# Fitting a minibinder to a MerR-type helix-turn-helix domain

A protein surface made of short helices and loops poses a mixed chemical problem. Its hydrophobic side chains favor burial, while its charges and exposed backbone groups need partners to replace any water that a binder pushes aside. Here that surface belonged to an HTH merR-type domain-containing protein, and the binder was a helical miniprotein of 72 residues.

Target sequence: MRIGELSEQSGVSVRMLRYYEEQGLLTPRRTAAGYRDYDQREVLTLERIQLLSSAGMTLSTILQFLPCIRGERPIFEPCDELRVLLHSQLKEVDEKAARLAKNRAVLSGFIQEIEAADNV

Starting binder: RSPFDEFWRRLIREHDERFGGDTEFLAFFNTDDDDSPEAKRRLLEYLEQFAQTPEGREFGRRHAAYAREHLQ

Folding the sequences together gives this model.
Amino acid sequence: MRIGELSEQSGVSVRMLRYYEEQGLLTPRRTAAGYRDYDQREVLTLERIQLLSSAGMTLSTILQFLPCIRGERPIFEPCDELRVLLHSQLKEVDEKAARLAKNRAVLSGFIQEIEAADNV
Amino acid sequence: RSPFDEFWRRLIREHDERFGGDTEFLAFFNTDDDDSPEAKRRLLEYLEQFAQTPEGREFGRRHAAYAREHLQ
């Protein structure tokens, strides 16, 4: 798959795809003409990068654990560190969700108060 | 490599390191615009707006100042 097709399919710009390659997050092969060629493995890697980044994981952390994220693990470093990090990220997301729920409750309470006054 | 492209790459790296996983920030840079004057203007506007937030004040002001001085 060429870079333009991957960009269209994934919603990731060509500029960002080149940045991912420069950082080592993607490693497409090159055609005889020198164009980038993304196989299914690189496409799946991109999908996982997008999901983890959208959930708050930094690109540098994704790169650090790329073998685990791709389904490959170092022989001497199991993916237990990634598992611990994911649990920590989940805890942070849960804390943010709780703060948002509290903020929503405050706004809802003031709205109810104002609207009750209007109905008097 | 153009001065705009070097700045863009530094900006993404530094933002990722300090604020991490900000999908709104990454979406802003998810564009195929060239090193056009308009692309530079939009980037400057984003940085100035980010500088208005408490978390982005130092980062946004520093990078906006750099962009005004070196990318015009």
């Amino acid at each position: 798959m060429r870079i333009g097709e991957l960009s269209e399919q994934s919603g990731v710009s060509v500029r960002m795809l080149r940045y991912y390659e420069e950082q080592g997050l993607l490693t497409p092969r090159r055609t005889a003409a020198g164009y980038r060629d993304y196989d299914q493995r690189e496409v799946l890697t991109l999908e996982r990068i997008q999901l983890l980044s959208s959930a708050g994981m930094t690109l540098s952390t994704i790169l650090q654990f790329l073998p685990c994220i791709r389904g490959e693990r170092p022989i001497f470093e199991p993916c237990d560190e990634l598992r611990v990090l994911l649990h920590s990220q989940l805890k942070e997301v849960d804390e943010k969700a709780a703060r948002l729920a509290k903020n929503r409750a405050v706004l809802s309470g003031f709205i109810q108060e104002i609207e009750a006054a209007d109905n008097v | 490599r153009s001065p705009f492209d070097e700045f863009w790459r530094r900006l993404i790296r530094e933002h990722d390191e300090r604020f991490g996983g900000d999908t709104e920030f990454l979406a802003f840079f998810n564009t195929d615009d060239d090193d056009s004057p308009e692309a530079k203007r939009r980037l400057l506007e984003y940085l100035e707006q980010f500088a208005q937030t408490p978390e982005g004040r130092e980062f946004g002001r520093r990078h906006a100042a750099y962009a005004r001085e070196h990318l015009q």

All structures and binding outcomes below were computed, not measured. Each mutant was made from the best design so far, and residues belong to the binder unless marked as the target's.

## Helices 1 and 2

The starting design had no reliably modelled position on the target, so its residues had no contacts to assign. The first mutant, p.Trp8Leu + p.Phe29Met, replaced an aromatic residue in each of the first two helices. Predicted affinity was about the same, and the starting design stayed. Leu8 lay against target Arg15, while Met29 touched target Met16 and made a backbone hydrogen bond to target Ser13, but these contacts brought no clear advantage.

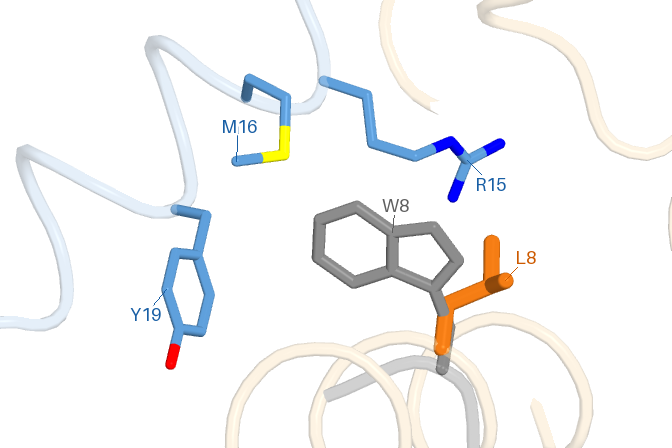
The p.Trp8Leu site, with the old side chain in gray, the new one in orange, and target Arg15, Met16 and Tyr19 in blue. Each close-up shows one of several predicted models, with close polar atoms joined by dashes; the text counts only contacts that most of the models share.

Next, p.Asp5Thr + p.Thr31His removed a negative charge from helix 1 and put an imidazole ring on helix 2. This mutant was predicted to bind more weakly. It also lacked a dependable pose, leaving no contacts to explain the decline.

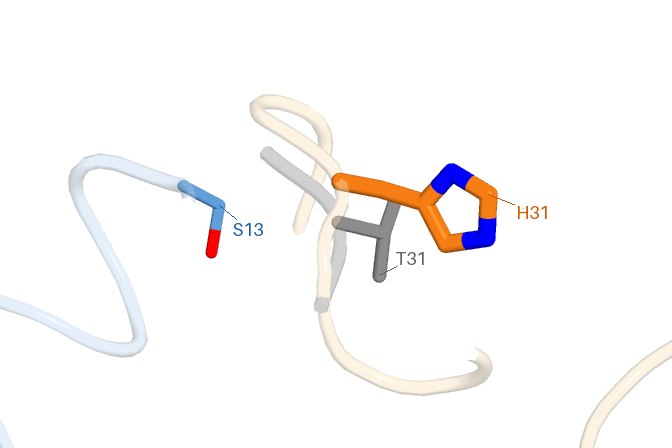
The p.Thr31His mutation beside target Ser13.

In helix 1, p.Asp16Glu lengthened an acidic side chain by one methylene group. Expected affinity was essentially unchanged, and the binder's placement remained uncertain, so the mutant was set aside.

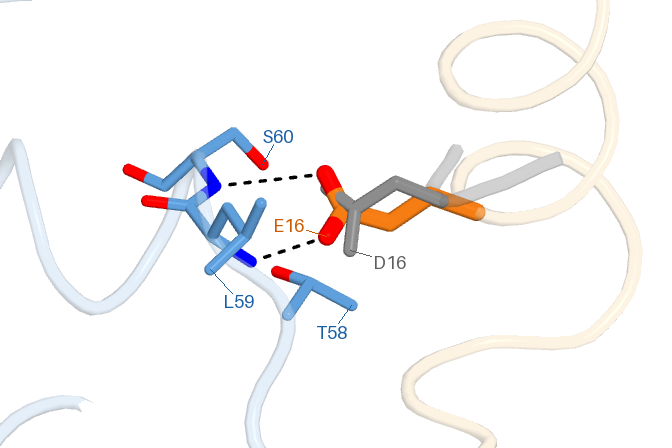
The p.Asp16Glu mutation with target Thr58, Leu59 and Ser60.

The mutant p.Asp16Glu + p.Thr23Pro paired the same extension with a proline early in helix 2. It was predicted to bind more tightly and became the best design so far. Glu16 rested against target Thr58 and Leu59 and hydrogen-bonded to the latter's backbone, while Pro23 met target Ser54. Since Glu16 alone had made no difference, the proline appeared to tip the balance, alone or together with the glutamate. Proline restricts the backbone and often suits a helix's first turn, so it may have steadied this edge of the interface.

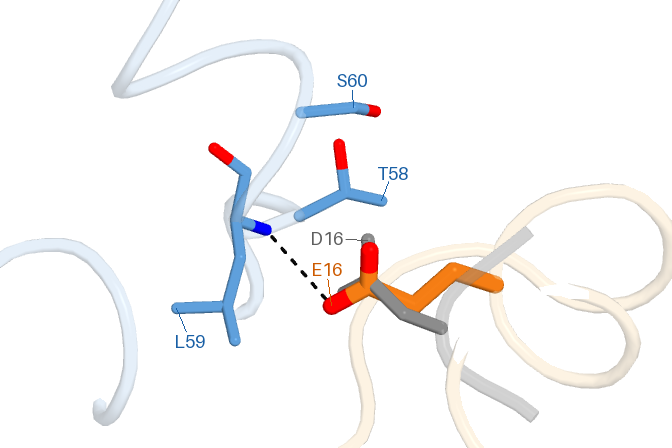
The p.Asp16Glu half of the double mutant, with target Thr58, Leu59 and Ser60.

## The face of helix 1 and the loops flanking helix 2

In this design, Trp8 lay against target Arg15 and Tyr19. Exchanging its indole for a polar amide, p.Trp8Gln, was expected to reduce affinity sharply. The binder no longer had a well-defined position. A broad aromatic ring can stack with both arginine and tyrosine, and flexible glutamine probably could not supply that surface.

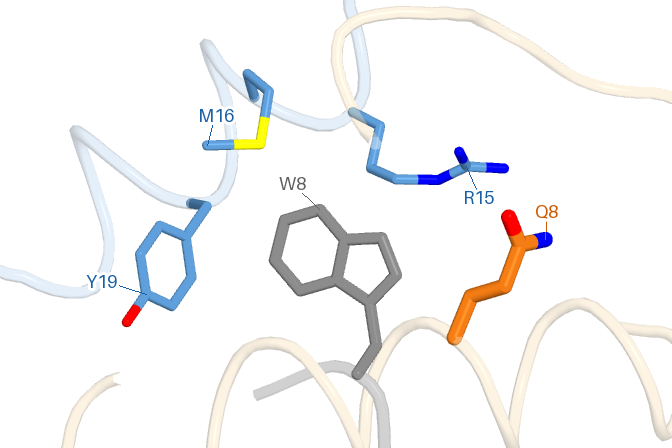
The p.Trp8Gln mutation with target Arg15, Met16 and Tyr19.

With p.Glu16Tyr, a phenol replaced the carboxylate that sat by target Thr58 and bonded to the backbone of target Leu59. The mutant was predicted to bind far more weakly and could not be placed with confidence. A carboxylate is a good partner for exposed backbone NH groups, a role that bulky, neutral tyrosine presumably filled poorly.

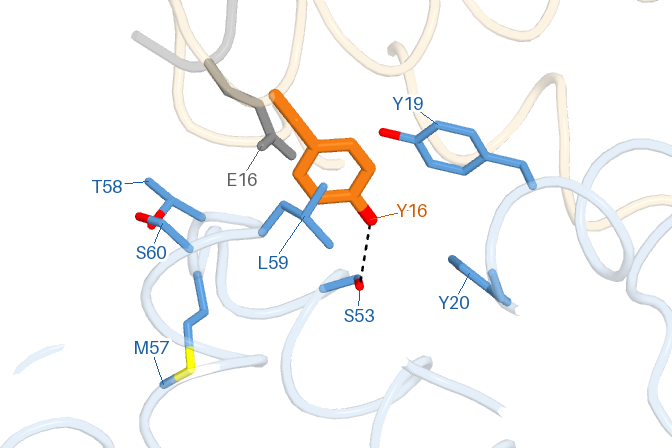
The p.Glu16Tyr mutation among target residues including Tyr19, Thr58, Leu59 and Ser60.

The pair p.Phe29Trp + p.Asp32Ser altered helix 2 and the loop after it. Phe29 had only grazed target Ser13 and Met16, whereas Asp32 had touched target Ser13 and Val14 and hydrogen-bonded to the backbone of target Val14 and Arg15. Together the mutations were expected to reduce affinity, and no trustworthy pose emerged. Either the larger ring or the lost carboxylate could have been responsible.

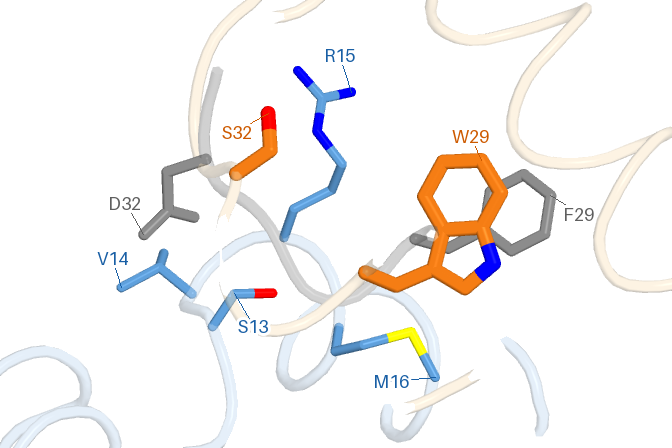
The p.Phe29Trp + p.Asp32Ser mutations with target Ser13, Val14, Arg15 and Met16.

Two tyrosines arrived in p.Gly20Tyr + p.Asn30Tyr. Gly20, in the loop before helix 2, had brushed target Thr58. Asn30, within that helix, had hydrogen-bonded to the backbone of target Gly11 and Ser13, and to that serine's side chain. The mutant was predicted to bind much more weakly, with no settled position. Losing the asparagine's bonds was a plausible cause, although replacing a flexible loop glycine could also have mattered.

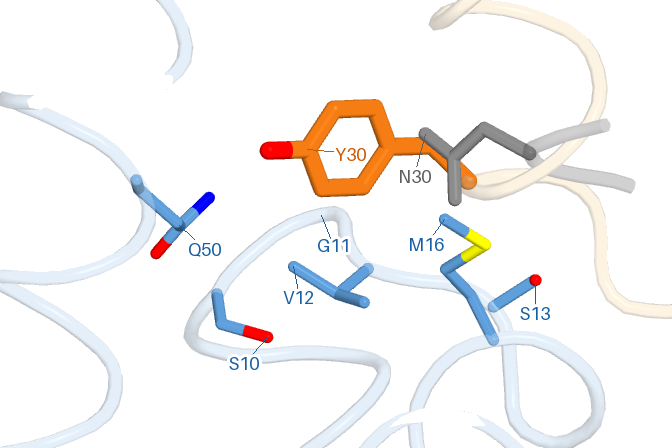
The p.Asn30Tyr mutation laid onto the earlier design's pose, near target Gly11, Val12 and Ser13.

The mutation p.Glu16Ala cut the side chain facing target Thr58 and Leu59 back to a methyl group. It was expected to reduce affinity greatly, and the pose became uncertain. Alanine was unlikely to crowd anything, so this result and the tyrosine mutant together suggested that the carboxylate itself mattered.

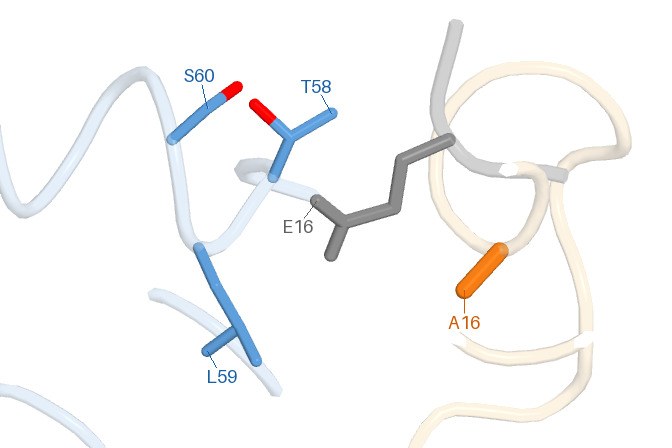
The p.Glu16Ala mutation superimposed on the earlier design's pose, with target Thr58, Leu59 and Ser60.

In p.Trp8Phe + p.Gly21Ala, the ring against target Arg15 and Tyr19 shrank, and a methyl group was added to a loop glycine whose backbone had bonded to that of target Gly56. This mutant was predicted to bind more weakly. Phe8 still reached target Arg15 but not Tyr19. Ala21 touched target Gly56, Met57 and Thr58 without the glycine's hydrogen bond. Either loss might have outweighed the new contacts, which included a bond from Glu16 to target Ser60.

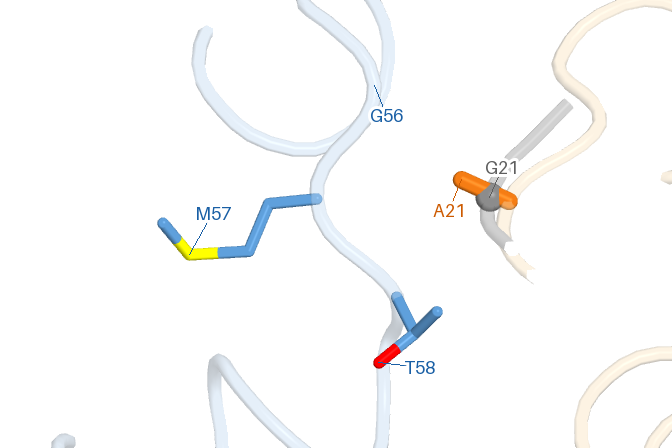
The p.Gly21Ala mutation with target Gly56, Met57 and Thr58.

## Around the target's Tyr19

Arg9, on helix 1, leaned on target Tyr19 and formed a salt bridge with target Glu22. Shortening it with p.Arg9Ala was expected to enhance affinity, and this mutant became the best design so far. Ala9 kept the tyrosine contact without the salt bridge. Elsewhere, Glu16 gained a hydrogen bond to target Ser60, and the backbones of Thr31 and Asp33 bonded to target Arg15. Asp34 lost its packing and salt bridge with that arginine, and Leu26 parted from target Leu59.

Exposed salt bridges often contribute little because water competes for both charges. A small, helix-favoring alanine may have let the surrounding interface settle more comfortably.

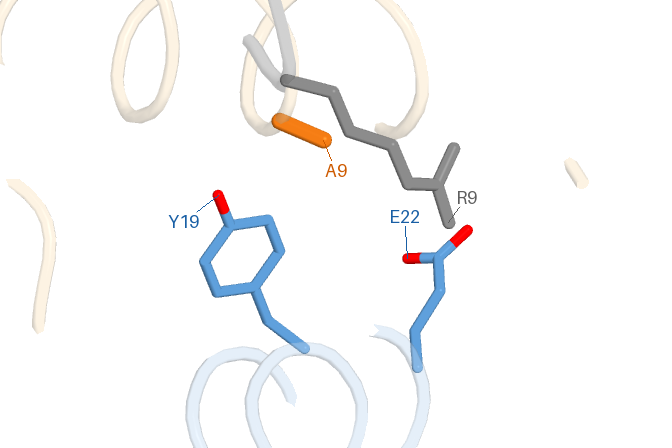
The p.Arg9Ala mutation with target Tyr19 and Glu22.

Trp8 now touched target Arg15, Met16 and Tyr19, and p.Trp8Tyr swapped its indole for a phenol. The mutant was predicted to bind more weakly. Tyr8 retained only the arginine contact, suggesting that a single ring could not span the patch. Asp35 gained a salt bridge to target Arg15 and Leu26 returned to target Leu59, but Phe4 and Thr31 lost contacts with that arginine, and Glu16 lost its bond to target Ser60.

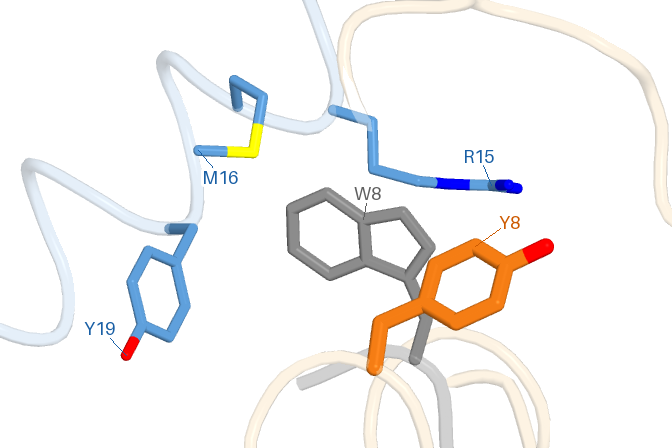
The p.Trp8Tyr mutation with target Arg15, Met16 and Tyr19.

One helical turn along, p.Ile12Lys put a charge where isoleucine had rested on target Tyr19. This was expected to reduce affinity severely, and no reliable pose remained. The likely cost was trading a branched hydrophobic contact for an ammonium group that prefers to stay in water.

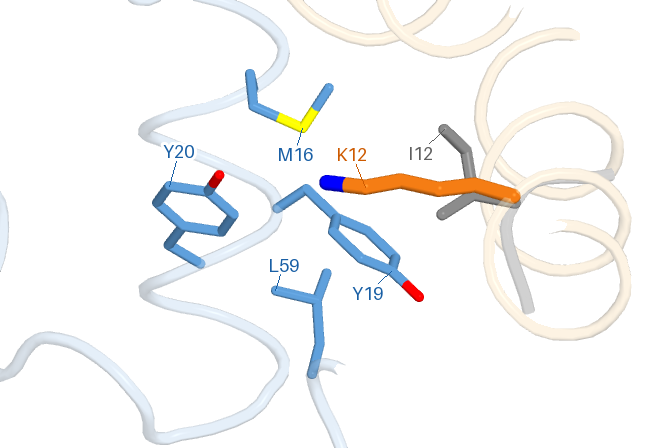
The p.Ile12Lys mutation laid onto the earlier design's pose, with target Met16, Tyr19, Tyr20 and Leu59.

The mutation p.Trp8His offered a smaller, more polar ring to the tryptophan's partners, target Arg15, Met16 and Tyr19. The resulting design was predicted to bind far more weakly. His8 reached only the arginine, and although Ile12 picked up target Met16, hydrogen bonds from Glu16 to target Ser60 and from Thr31 and Asp33 to target Arg15 disappeared. Aromatic character alone seemed insufficient without the indole's breadth.

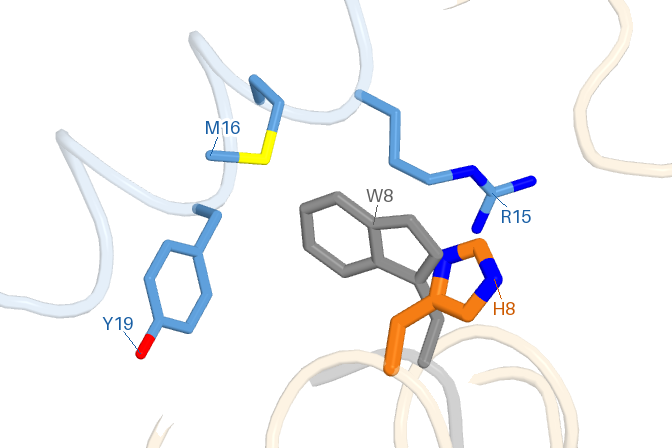
The p.Trp8His mutation with target Arg15, Met16 and Tyr19.

## From the target's Arg15 to its Thr58 loop

The mutation p.Asp32Leu replaced the loop aspartate that touched target Ser13 and Val14 and bonded to the backbone of target Val14 and Arg15. The mutant was predicted to bind far more tightly and was carried forward as the best design so far.

Leu32 bonded to target Arg15 through its own backbone and showed no side-chain packing with the target. Ile12 gained contact with target Met16, while Asn30 added a backbone bond to target Ser13, which Asp33 now also touched. The backbones of Thr31 and Asp33 gave up their earlier bonds to the target. These contacts did not readily explain so large a gain. Removing a charge from a run of aspartates may have eased repulsion and let the loop rearrange.

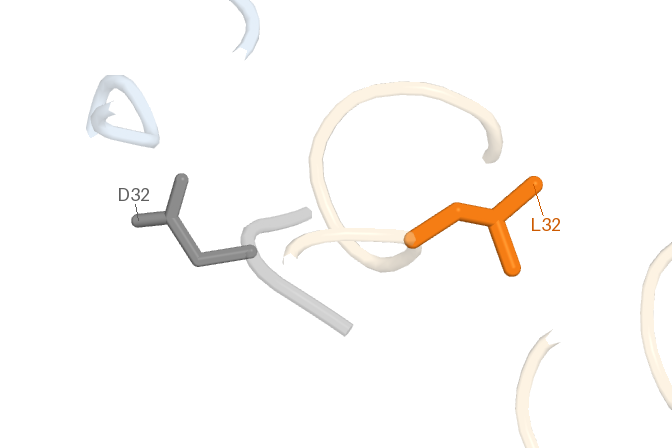
The p.Asp32Leu site with the old binder laid onto the new pose and no target residue near enough to be drawn.

Then p.Trp8Arg + p.Ala39Ser changed both the tryptophan spanning target Arg15, Met16 and Tyr19 and a helix 3 alanine with no consistent target contact. The pair was expected to reduce affinity substantially, and the binder's placement became unclear. Losing the indole and putting a positive charge beside target Arg15 seemed the likelier cause, though the serine was not tested alone.

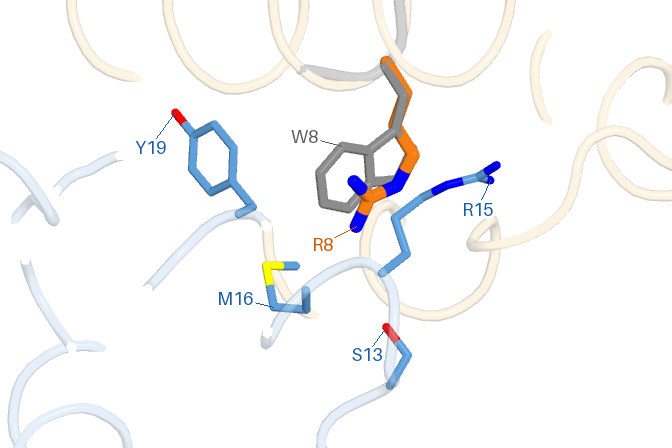
The p.Trp8Arg mutation superimposed on the earlier design's pose, with target Ser13, Arg15, Met16 and Tyr19.

The mutant p.Trp8Leu + p.Glu16Asp shrank that same tryptophan along with the glutamate that touched target Thr58 and bonded to the backbone of target Leu59 and Ser60. It was predicted to bind much more weakly. Asp16 preserved the glutamate's contacts and added a bond to the side chain of target Ser60, whereas Leu8 reached only target Arg15. Phe29 picked up target Met16, but Asn30 and Asp33 lost contacts around target Ser13 and Arg15.

The pattern pointed toward the missing indole without clearing the shorter acid. Leu8 had appeared harmless in the first mutant, perhaps because the starting design had no defined interface to lose.

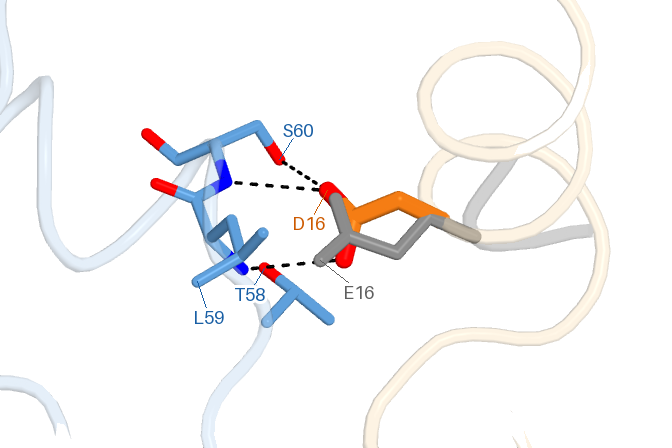
The p.Glu16Asp mutation with target Thr58, Leu59 and Ser60.

Both loops changed in p.Gly21Asp + p.Leu32Phe. Gly21 had lightly contacted target Gly56, Met57 and Thr58, and the Leu32 backbone had bonded to target Arg15. The combination was expected to reduce affinity. Asp21 pressed against target Gly56 and Thr58 and Phe32 kept the backbone bond, but Pro23 left target Ser54, and Asp33 lost its hold on target Ser13 and Arg15. Extra bulk in either loop may have displaced its neighbors.

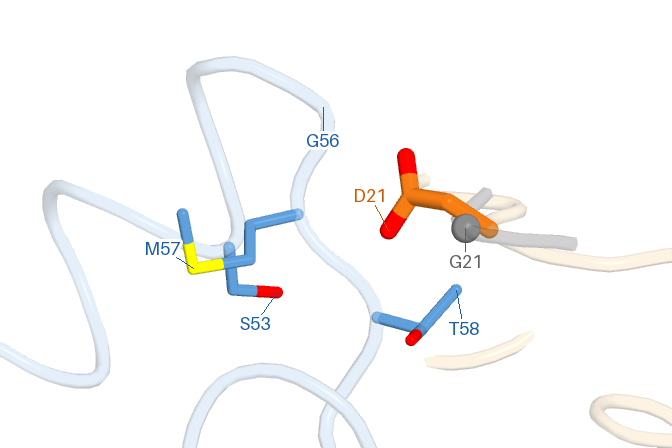
The p.Gly21Asp mutation with target Ser53, Gly56, Met57 and Thr58.

## The whole interface

The best design overall carried p.Arg9Ala + p.Asp16Glu + p.Thr23Pro + p.Asp32Leu. It was predicted to bind far more tightly than the start, with a confidently modelled interface.

Final binder: RSPFDEFWARLIREHEERFGGDPEFLAFFNTLDDDSPEAKRRLLEYLEQFAQTPEGREFGRRHAAYAREHLQ

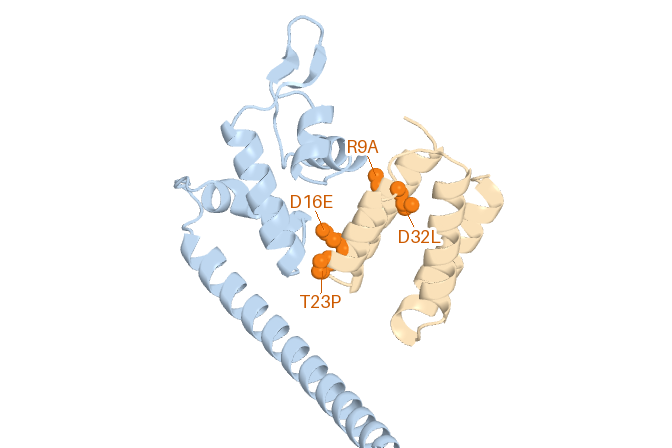
The final complex, with the target in pale blue, the binder in pale orange, and side chains that differ from the start as orange spheres.

The predictions favored a hydrophobic face on helix 1: tryptophan at position 8 across target Arg15, Met16 and Tyr19, supported by isoleucine at 12 and a small alanine at 9. On either side, they favored polar groups that met the target's backbone, with Glu16 at target Leu59 and Ser60, and Asn30 at target Gly11 and Ser13. Proline at 23 and leucine at 32 were preferred, possibly for their effects on backbone shape. Modelled salt bridges from Asp5 and Asp35 to target Arg15, and from Arg1 to target Glu22, completed the interface, though their value was never isolated.

Once the interface was defined, the predictions disfavored every replacement tried for Trp8, lysine at 12, and loss of the carboxylate at 16. They also leaned toward keeping Gly20, Gly21 and Asn30, although that evidence came only from double mutants.